# Designing an antibody Fv against an MXAN-0049 immunity protein

The target is the Immunity MXAN-0049 protein domain-containing protein from Cystobacterineae, possibly a single domain of it.

Target sequence: MEGQSEPYFILNALRIIRCIDDARCEEVRYWRPEDGDPDKVGQYRVVAGMRIDPSKVGDSHIFRPWGWTVALLVSERLKQVMEEEGITGTKFVEVA

Starting Fv, numbered sequentially along each chain: VH: EVQLVESGGGLVQPKGSLKLSCAASGFTFSRSLMNWVRQAPGKGLEWVARILSKADGYVTYYADSVKDRFTISRDDSQSMLYLQMNNLKTEDTAMYYCVRNNFLYWGQGTSVTVSS VL: DIQMTQSPASLSASVGETVTITCRASGNVADPVAWFQQKQGKSPQLLVYNADNLADGVPSRFSGSGSGTQYSLKINSLQPEDFGSYYCQHNLSDIPTFGGGTKLEIK

The two are predicted to dock like this:
């Protein structure tokens, strides 16, 4: 009986990039002054059908979009490596 | 490619009614927020109405100038946006544009003239 | 509702000149401010979104700037195809509004 499991880690994507292309998204709505949090005004309240401007990303492989940090974005290269290693439990949606 | 094609404009008398349509293609209509924008001859752009996506509950918003007279609606199964215009006034004379979300995609417009 | 006061209402300039059009919001509109170009008889075209991002295919001689209540569209080295009308718009709330427009005439 092997009495040990491999360790687990917290994945913190530290890079935040202002890359959402509001014009190409299907629905974008913003935090407004009347919503009661002045620090959030202009950030996203809803992003559906997200599209990004890839010219803003540079060489980054894993990051979060400014104003919508519930999303985790990865490069095609990183997606391919995860698939090649047989990593399951993920769903990728193309945004560029 | 995204296409928006408006129809249903024409000449109508004051206090009359007219229903505009917009046929959408090239994107998932049910996931999109939609707008109507108008432009009176020789004047600027005026936002008229907005309807949110299915996921956001089809909530509607109206400019004060049209509130209680105009109704925006949609049929996601046919990818159609509508604007029902009641109690029309001469100041409603304009080109009416169907516009997706953050205003990248505009139709070519349909002309409405309200005149006796 | 937030009002957008656009100035000037009309502007004449020569090819090669640099012009600036401004919009003042009646309240803080944050970054969701857009600029549109409309040529005679055509639908408006998006130039700038989120105050300073150029839409795809827009020449780099156009630039947007501003924050809070003050926003500007700058056109460097005017070309003959740049004449037409220009509109700012805020889209922060669910009730967006346009500025009154600027008619740009090339001398």
């Amino acid at each position: 009986m092997e009495g040990q499991s491999e360790p687990y880690f917290i994945l913190n994507a530290l890079r935040i990039i202002r890359c959402i292309d509001d014009a190409r998204c299907e629905e974008v709505r913003y935090w407004r002054p009347e919503d009661g949090d002045p620090d959030k005004v202009g950030q996203y309240r809803v992003v559906a059908g997200m599209r990004i401007d890839p010219s803003k990303v540079g060489d980054s492989h894993i990051f979060r979009p400014w104003g919508w940090t519930v999303a985790l974005l990865v490069s095609e290269r990183l997606k391919q490596v995860m698939e090649e290693e047989g990593i399951t439990g993920t769903k990728f949606v193309e945004v560029a | 490619e995204v296409q928006l094609v408006e129809s249903g404009g024409g000449l109508v008398q004051p206090k009359g009614s007219l229903k505009l349509s917009c046929a959408a293609s090239g994107f998932t209509f049910s996931r999109s927020l939609m707008n109507w924008v108008r432009q009176a001859p020789g004047k600027g752009l005026e936002w008229v109405a907005r309807i949110l996506s299915k996921a956001d509950g089809y909530v509607t918003y109206y400019a004060d100038s049209v509130k209680d007279r105009f109704t925006i609606s949609r049929d996601d199964s046919q990818s159609m946006l509508y604007l029902q215009m009641n109690n029309l006034k001469t100041e409603d004379t304009a080109m009416y544009y169907c516009v997706r979300n953050n205003f990248l995609y505009w139709g070519q417009g349909t002309s409405v003239t309200v005149s006796s | 509702d937030i009002q957008m006061t656009q100035s000037p209402a009309s502007l004449s300039a020569s090819v090669g000149e640099t012009v600036t059009i401004t919009c003042r919001a009646s309240g803080n509109v944050a970054d969701p401010v857009a600029w549109f170009q409309q040529k005679q008889g055509k639908s408006p075209q998006l130039l700038v979104y989120n105050a300073d991002n150029l839409a795809d295919g827009v020449p780099s001689r156009f630039s947007g700037s501003g924050s809070g209540t003050q926003y500007s569209l700058k056109i460097n080295s005017l070309q003959p195809e740049d004449f037409g009308s220009y509109y700012c718009q805020h889209n922060l709330s669910d009730i967006p509004t346009f500025g009154g427009g600027t008619k740009l005439e090339i001398k």

All structures and outcomes here are computed predictions, and none has been tested by experiment.

## The light chain's CDR-L2 and nearby loops

The first variant changes light A55->L in CDR-L2, and it ranks far lower than the starting design. The alanine has no consistent contact with the target, and with leucine the complex cannot be modelled with confidence. A bulky, greasy side chain may be a poor neighbor for target R24, but there are no reliable contacts to confirm this. The start remains the running best.

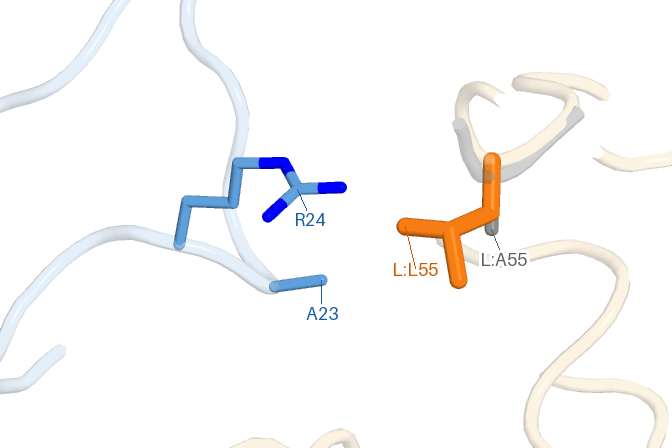
Light A55->L is shown near target A23 and R24, with the old side chain in gray, the new one in orange and target residues in blue. Each close-up shows one of several predicted models, with close polar atoms joined by dashes; the text goes by what most predictions agree on, which may be fewer bonds.

Next, heavy N101->K is combined with light N50->H and light L92->Y, a set predicted to be severely damaging. In the running best, heavy N101 in CDR-H3 hydrogen-bonds to the backbone of target C25 and V28 and rests against E26 and E27. Light N50 hydrogen-bonds to target D22, while light L92 lies against target Y30, P33 and V41. All three replacements are larger and could crowd these sites, but the variant has no dependable binding geometry, and no one change can be blamed. None is kept.

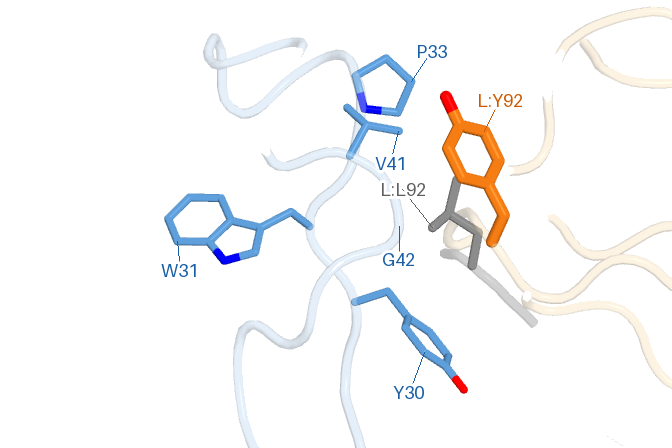
Light L92->Y is shown with target Y30, W31, P33, V41 and G42.

With light N53->S alone, again in CDR-L2, the design is expected to be a stronger binder. The asparagine only grazes target K56, whereas the serine forms a hydrogen bond with it. A hydroxyl can accept a bond from lysine's amino group, and the shorter side chain seems better placed to do so. This variant becomes the running best.

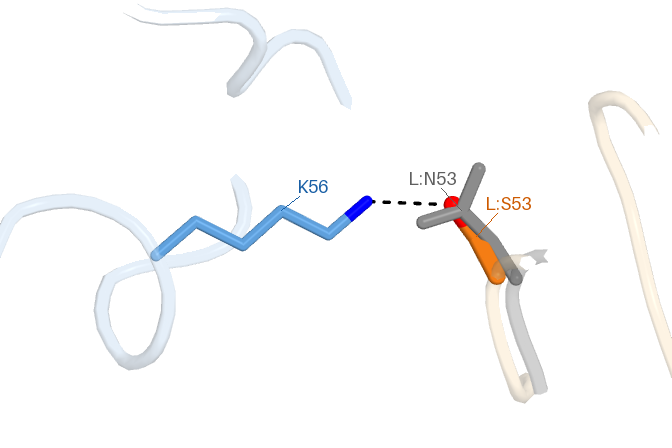
Light N53->S is shown beside target K56.

## The charged side chains around target R29 and R24

Pairing heavy D56->S in CDR-H2 with light D94->E in CDR-L3 gives a variant that ranks higher. Heavy D56 forms a salt bridge with target R29, but it also presses its negative charge against target E27. Serine gives up the bridge and hydrogen-bonds to E27 instead. Light E94, meanwhile, keeps the aspartate's salt bridge with target R29 and loses the one with R32.

Relief of repulsion at target E27 is a plausible explanation, although the two changes are not tested separately. It suggests that a salt bridge should be weighed against the other charges around it. Both changes carry forward.

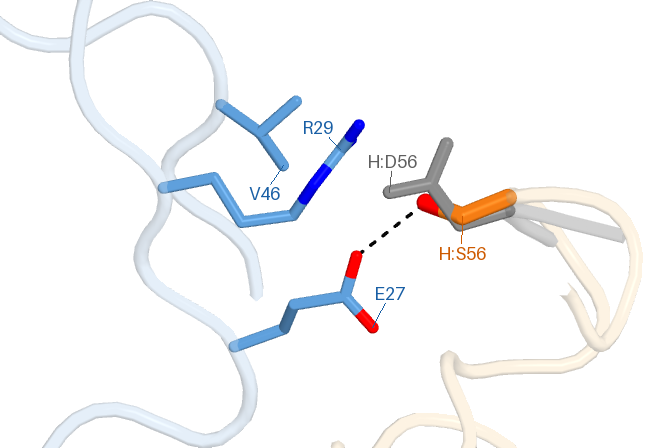
Heavy D56->S is shown with target E27, R29 and V46.

Three light-chain changes follow, A30->G, A55->E and L92->I, and the result is expected to be a weaker binder. In CDR-L1, light A30 brushes target V41 and G42, and glycine brushes only V41. Light E55 gains a salt bridge with target R24 but comes close to the like charge of D21. Light I92 touches target R32 and V41 as well as Y30, the leucine's partner in the running best.

Elsewhere, several contacts appear, including a hydrogen bond from heavy S56 to target R29, while light Y49 loses its packing against target A23. Glycine may loosen CDR-L1, but the contacts do not single out a cause. The running best is unchanged.

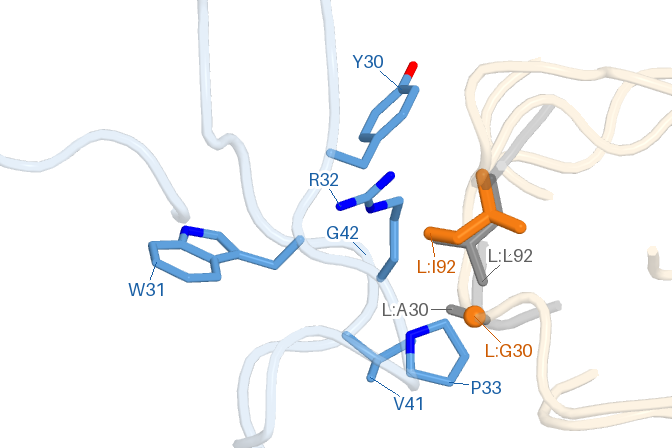
Light L92->I and light A30->G are shown with target Y30, R32, P33, V41 and G42.

## The heavy chain along target E26 and E27

Heavy S32->Y together with heavy N101->M is predicted to be highly damaging. Heavy S32, in CDR-H1, skims target E26 and E27, the same residues that heavy N101 lies against. Tyrosine adds a large ring there, and methionine lacks the amide that suits asparagine to bonding with the target backbone. No trustworthy complex emerges, and both changes are dropped. Heavy N101 has now been replaced in two variants with large losses, though never on its own.

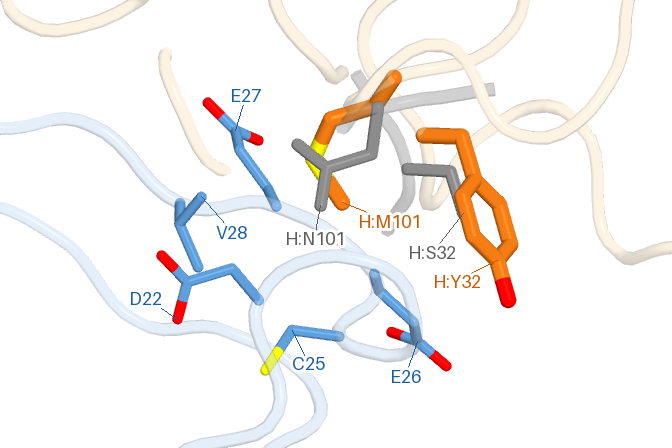
Heavy N101->M and heavy S32->Y are shown with target D22, C25, E26, E27 and V28.

The combination of heavy R31->V, heavy S53->N and light S93->D ranks far below the running best. Heavy R31 lies along target E26 and forms a salt bridge with it, which valine cannot do. Heavy S53, in CDR-H2, hydrogen-bonds to target E27 through both backbone and side chain, an arrangement that may leave little room for asparagine. Light S93 has only slight contact with target R32. An aspartate might seem a natural partner for that arginine, but the variant's placement is too uncertain to show any such pairing. The set is discarded.

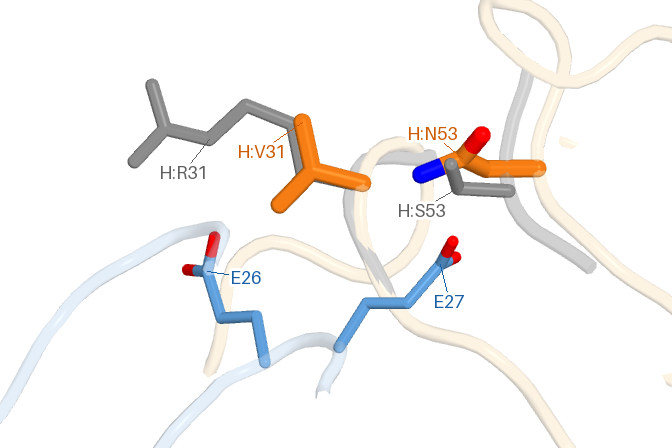
Heavy R31->V and heavy S53->N are shown near target E26 and E27, with the variant laid onto the earlier design's pose.

When histidine enters at two sites, heavy S53->H and light L92->H, the design is expected to be a much weaker binder. One ring replaces the small hydroxyl at target E27, and the other replaces the aliphatic side chain against target Y30. Either could disturb a close fit, and with no credible model of the complex their effects cannot be separated. Neither is retained.

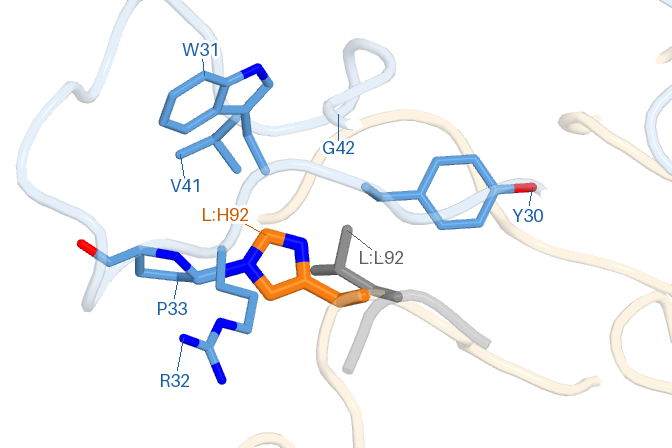
Light L92->H is shown among target Y30, W31, R32, P33, V41 and G42.

## The loops around target Y30

The single change light N91->D, in CDR-L3, ranks far lower. Asparagine and aspartate both make only glancing contact with target Y30. Elsewhere, light N50 gains a hydrogen bond to target Y44, and light Y49 again loses target A23. These shifts hardly explain so large a drop. Since the two side chains are almost the same shape, the likelier cause is the new charge or the loss of the amide's hydrogen-bond donor. The asparagine stays.

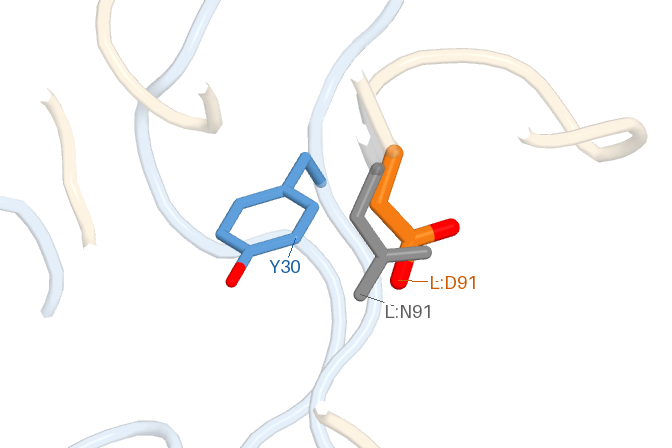
Light N91->D is shown beside target Y30.

For heavy R31->F with light P32->G, the predicted damage is severe. Phenylalanine cannot reproduce the arginine's salt bridge with target E26. Light P32 sits against the ring of target Y30, and glycine removes that surface along with proline's restraint on CDR-L1. Both losses are reasonable suspects, but the variant finds no convincing position on the target and is set aside.

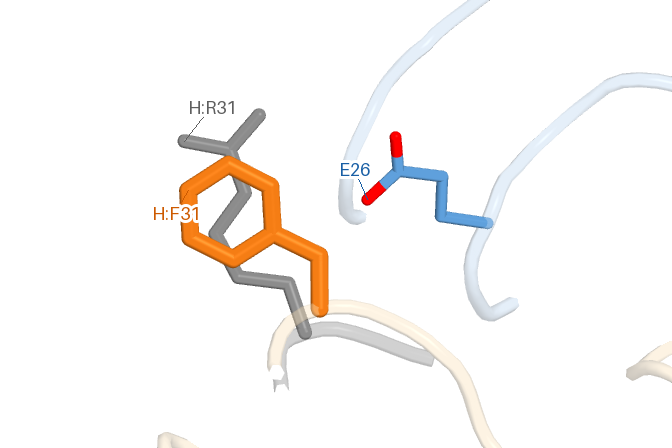
Heavy R31->F is shown beside target E26.

A variant with heavy N102->R and light N91->Y ranks lower than the running best. Heavy N102, in CDR-H3, touches target D22 and hydrogen-bonds to Y30. Arginine loses that bond, spreads across target D22, V28 and Y30, and bonds to the backbone of V28. Light Y91 packs against target Y30 more fully than the asparagine does, yet light Y49 once more loses target A23. Two larger side chains around the same tyrosine may shift the fit despite the added contact. Neither change carries forward.

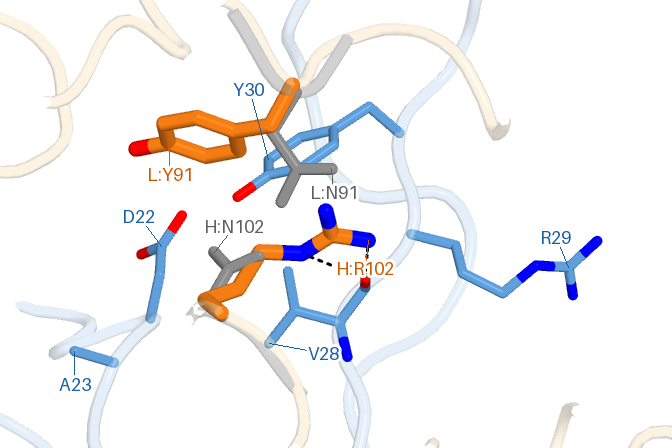
Heavy N102->R and light N91->Y are shown with target D22, A23, V28, R29 and Y30.

Heavy N102->G, made with light A55->E and light L92->I, is predicted to be advantageous. Glycine gives up the hydrogen bond to target Y30 and only brushes D22 and A23. Light E55 again bridges to target R24 while lying near D21, and light I92 takes over the leucine's contact with Y30. Heavy S56 and light E94 both gain contact with target R29. All three changes enter the running best.

The same two light-chain changes rank lower when accompanied by light A30->G, on the same parent design. The difference therefore lies in the glycines: the one at heavy 102 may help by freeing space, the one at light 30 may hurt, or both.

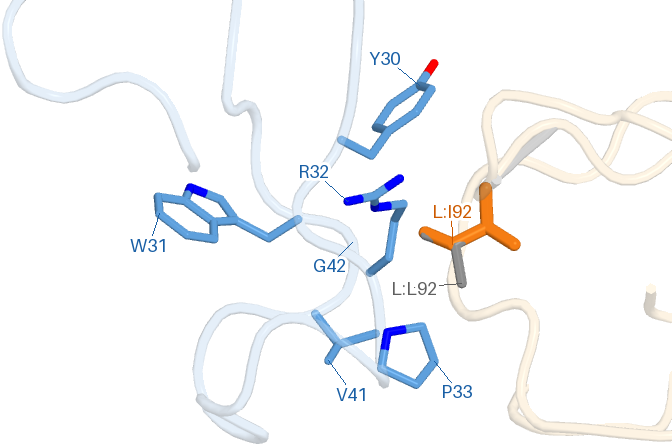
Light L92->I is shown with target Y30, W31, R32, P33, V41 and G42.

## CDR-L3, CDR-H2 and the rim of the interface

Light I95->P, in CDR-L3, is expected to give a stronger binder. Neither residue has a lasting contact with the target, so the effect is presumably indirect, perhaps through proline fixing the shape of the loop. Around target R29, heavy Y61 gains a hydrogen bond and heavy R50 brings a like charge close, while heavy S56 loses its bond and light E94 its packing. At target R18, light N50 gains a backbone hydrogen bond and light D31 loses packing. This mixed exchange offers no simple explanation. The proline is kept.

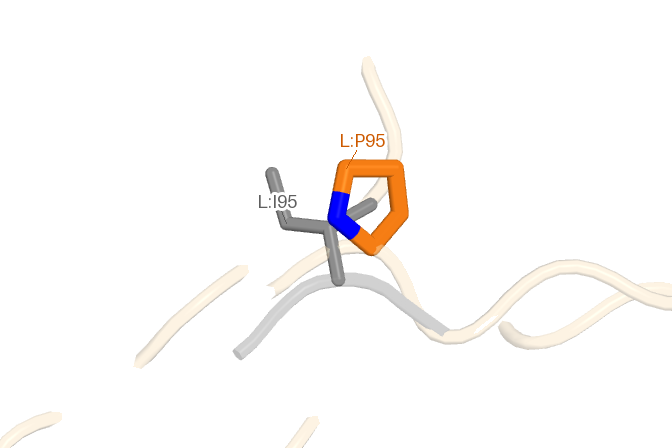
Light I95->P is shown with no target residue close enough to be drawn.

Heavy L52->F with light E55->D ranks higher than the running best. In CDR-H2, heavy L52 lies against target R29, and the broader phenylalanine covers both R29 and E27. The shorter light D55 keeps the salt bridge with target R24 without the close approach to D21. Heavy R50 also no longer sits close to target R29, although heavy S32 and R100 lose packing against target E26. Wider coverage and reduced repulsion could each contribute, and both changes are adopted.

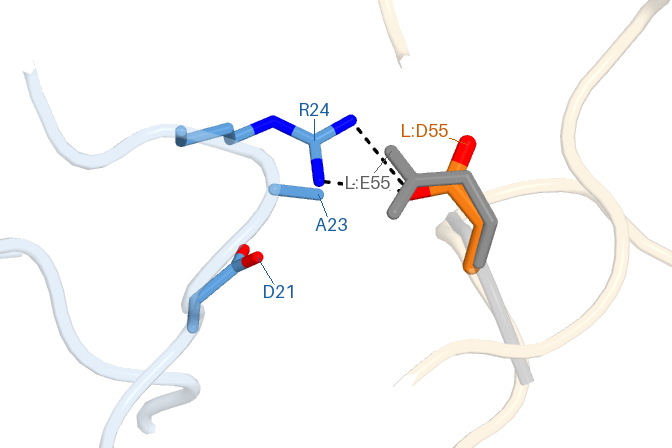
Light E55->D is shown with target D21, A23 and R24.

Heavy S53->H, this time alone, is predicted to be strongly damaging. Histidine still hydrogen-bonds to target E27 and packs against it, but the serine's backbone bond is gone. Heavy F52 and S56 also lose their contacts with E27, and the backbone-to-backbone bond between heavy L33 and target E26 disappears. Light D31 regains packing against target R18. The ring appears to push the heavy chain off the target strand, which could also account for the earlier result with two histidines. Serine is retained.

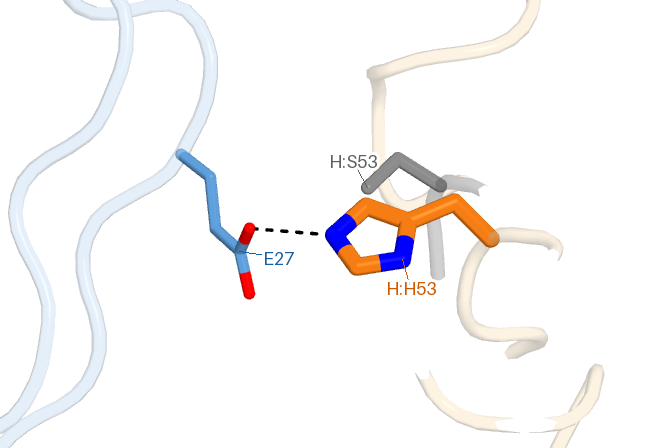
Heavy S53->H is shown beside target E27.

## The interface as a whole

The best design overall carries heavy L52->F, D56->S and N102->G, with light N53->S, A55->D, L92->I, D94->E and I95->P. It ranks far higher than the start, and its interface is predicted with confidence.

Final sequence: VH: EVQLVESGGGLVQPKGSLKLSCAASGFTFSRSLMNWVRQAPGKGLEWVARIFSKASGYVTYYADSVKDRFTISRDDSQSMLYLQMNNLKTEDTAMYYCVRNGFLYWGQGTSVTVSS VL: DIQMTQSPASLSASVGETVTITCRASGNVADPVAWFQQKQGKSPQLLVYNADSLDDGVPSRFSGSGSGTQYSLKINSLQPEDFGSYYCQHNISEPPTFGGGTKLEIK

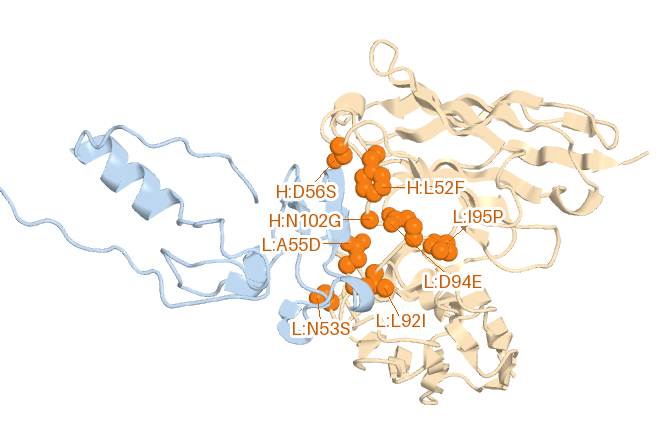
The final complex is shown with the target in pale blue, the binder in pale orange and the side chains that differ from the start as orange spheres.

The predictions favor a close, largely polar fit along target R24 to V28. Heavy R100 and N101 bond to the target backbone, heavy L33 pairs its backbone with target E26, and heavy R31 supplies a positive charge for that glutamate. Target E27 suits small, neutral hydroxyls at heavy 53 and 56, with an aromatic ring at heavy 52 extending over target R29.

On the light chain, the favored design sets P32 and an aliphatic residue at position 92 against target Y30, and keeps Y49 against target A23. It offers a serine at light 53 to target K56, acids at light 31 and 52 to target R18, and a short acid at light 55 to target R24. Proline is preferred at light 95, and glycine is accommodated at heavy 102.

The clearest changes to avoid are histidine at heavy 53, aspartate at light 91 and leucine at light 55, each predicted to be very damaging alone. Evidence from combined changes also argues, less firmly, against replacing heavy R31 or N101, putting a ring at light 92, introducing glycine into CDR-L1, or placing an acid close to target E27.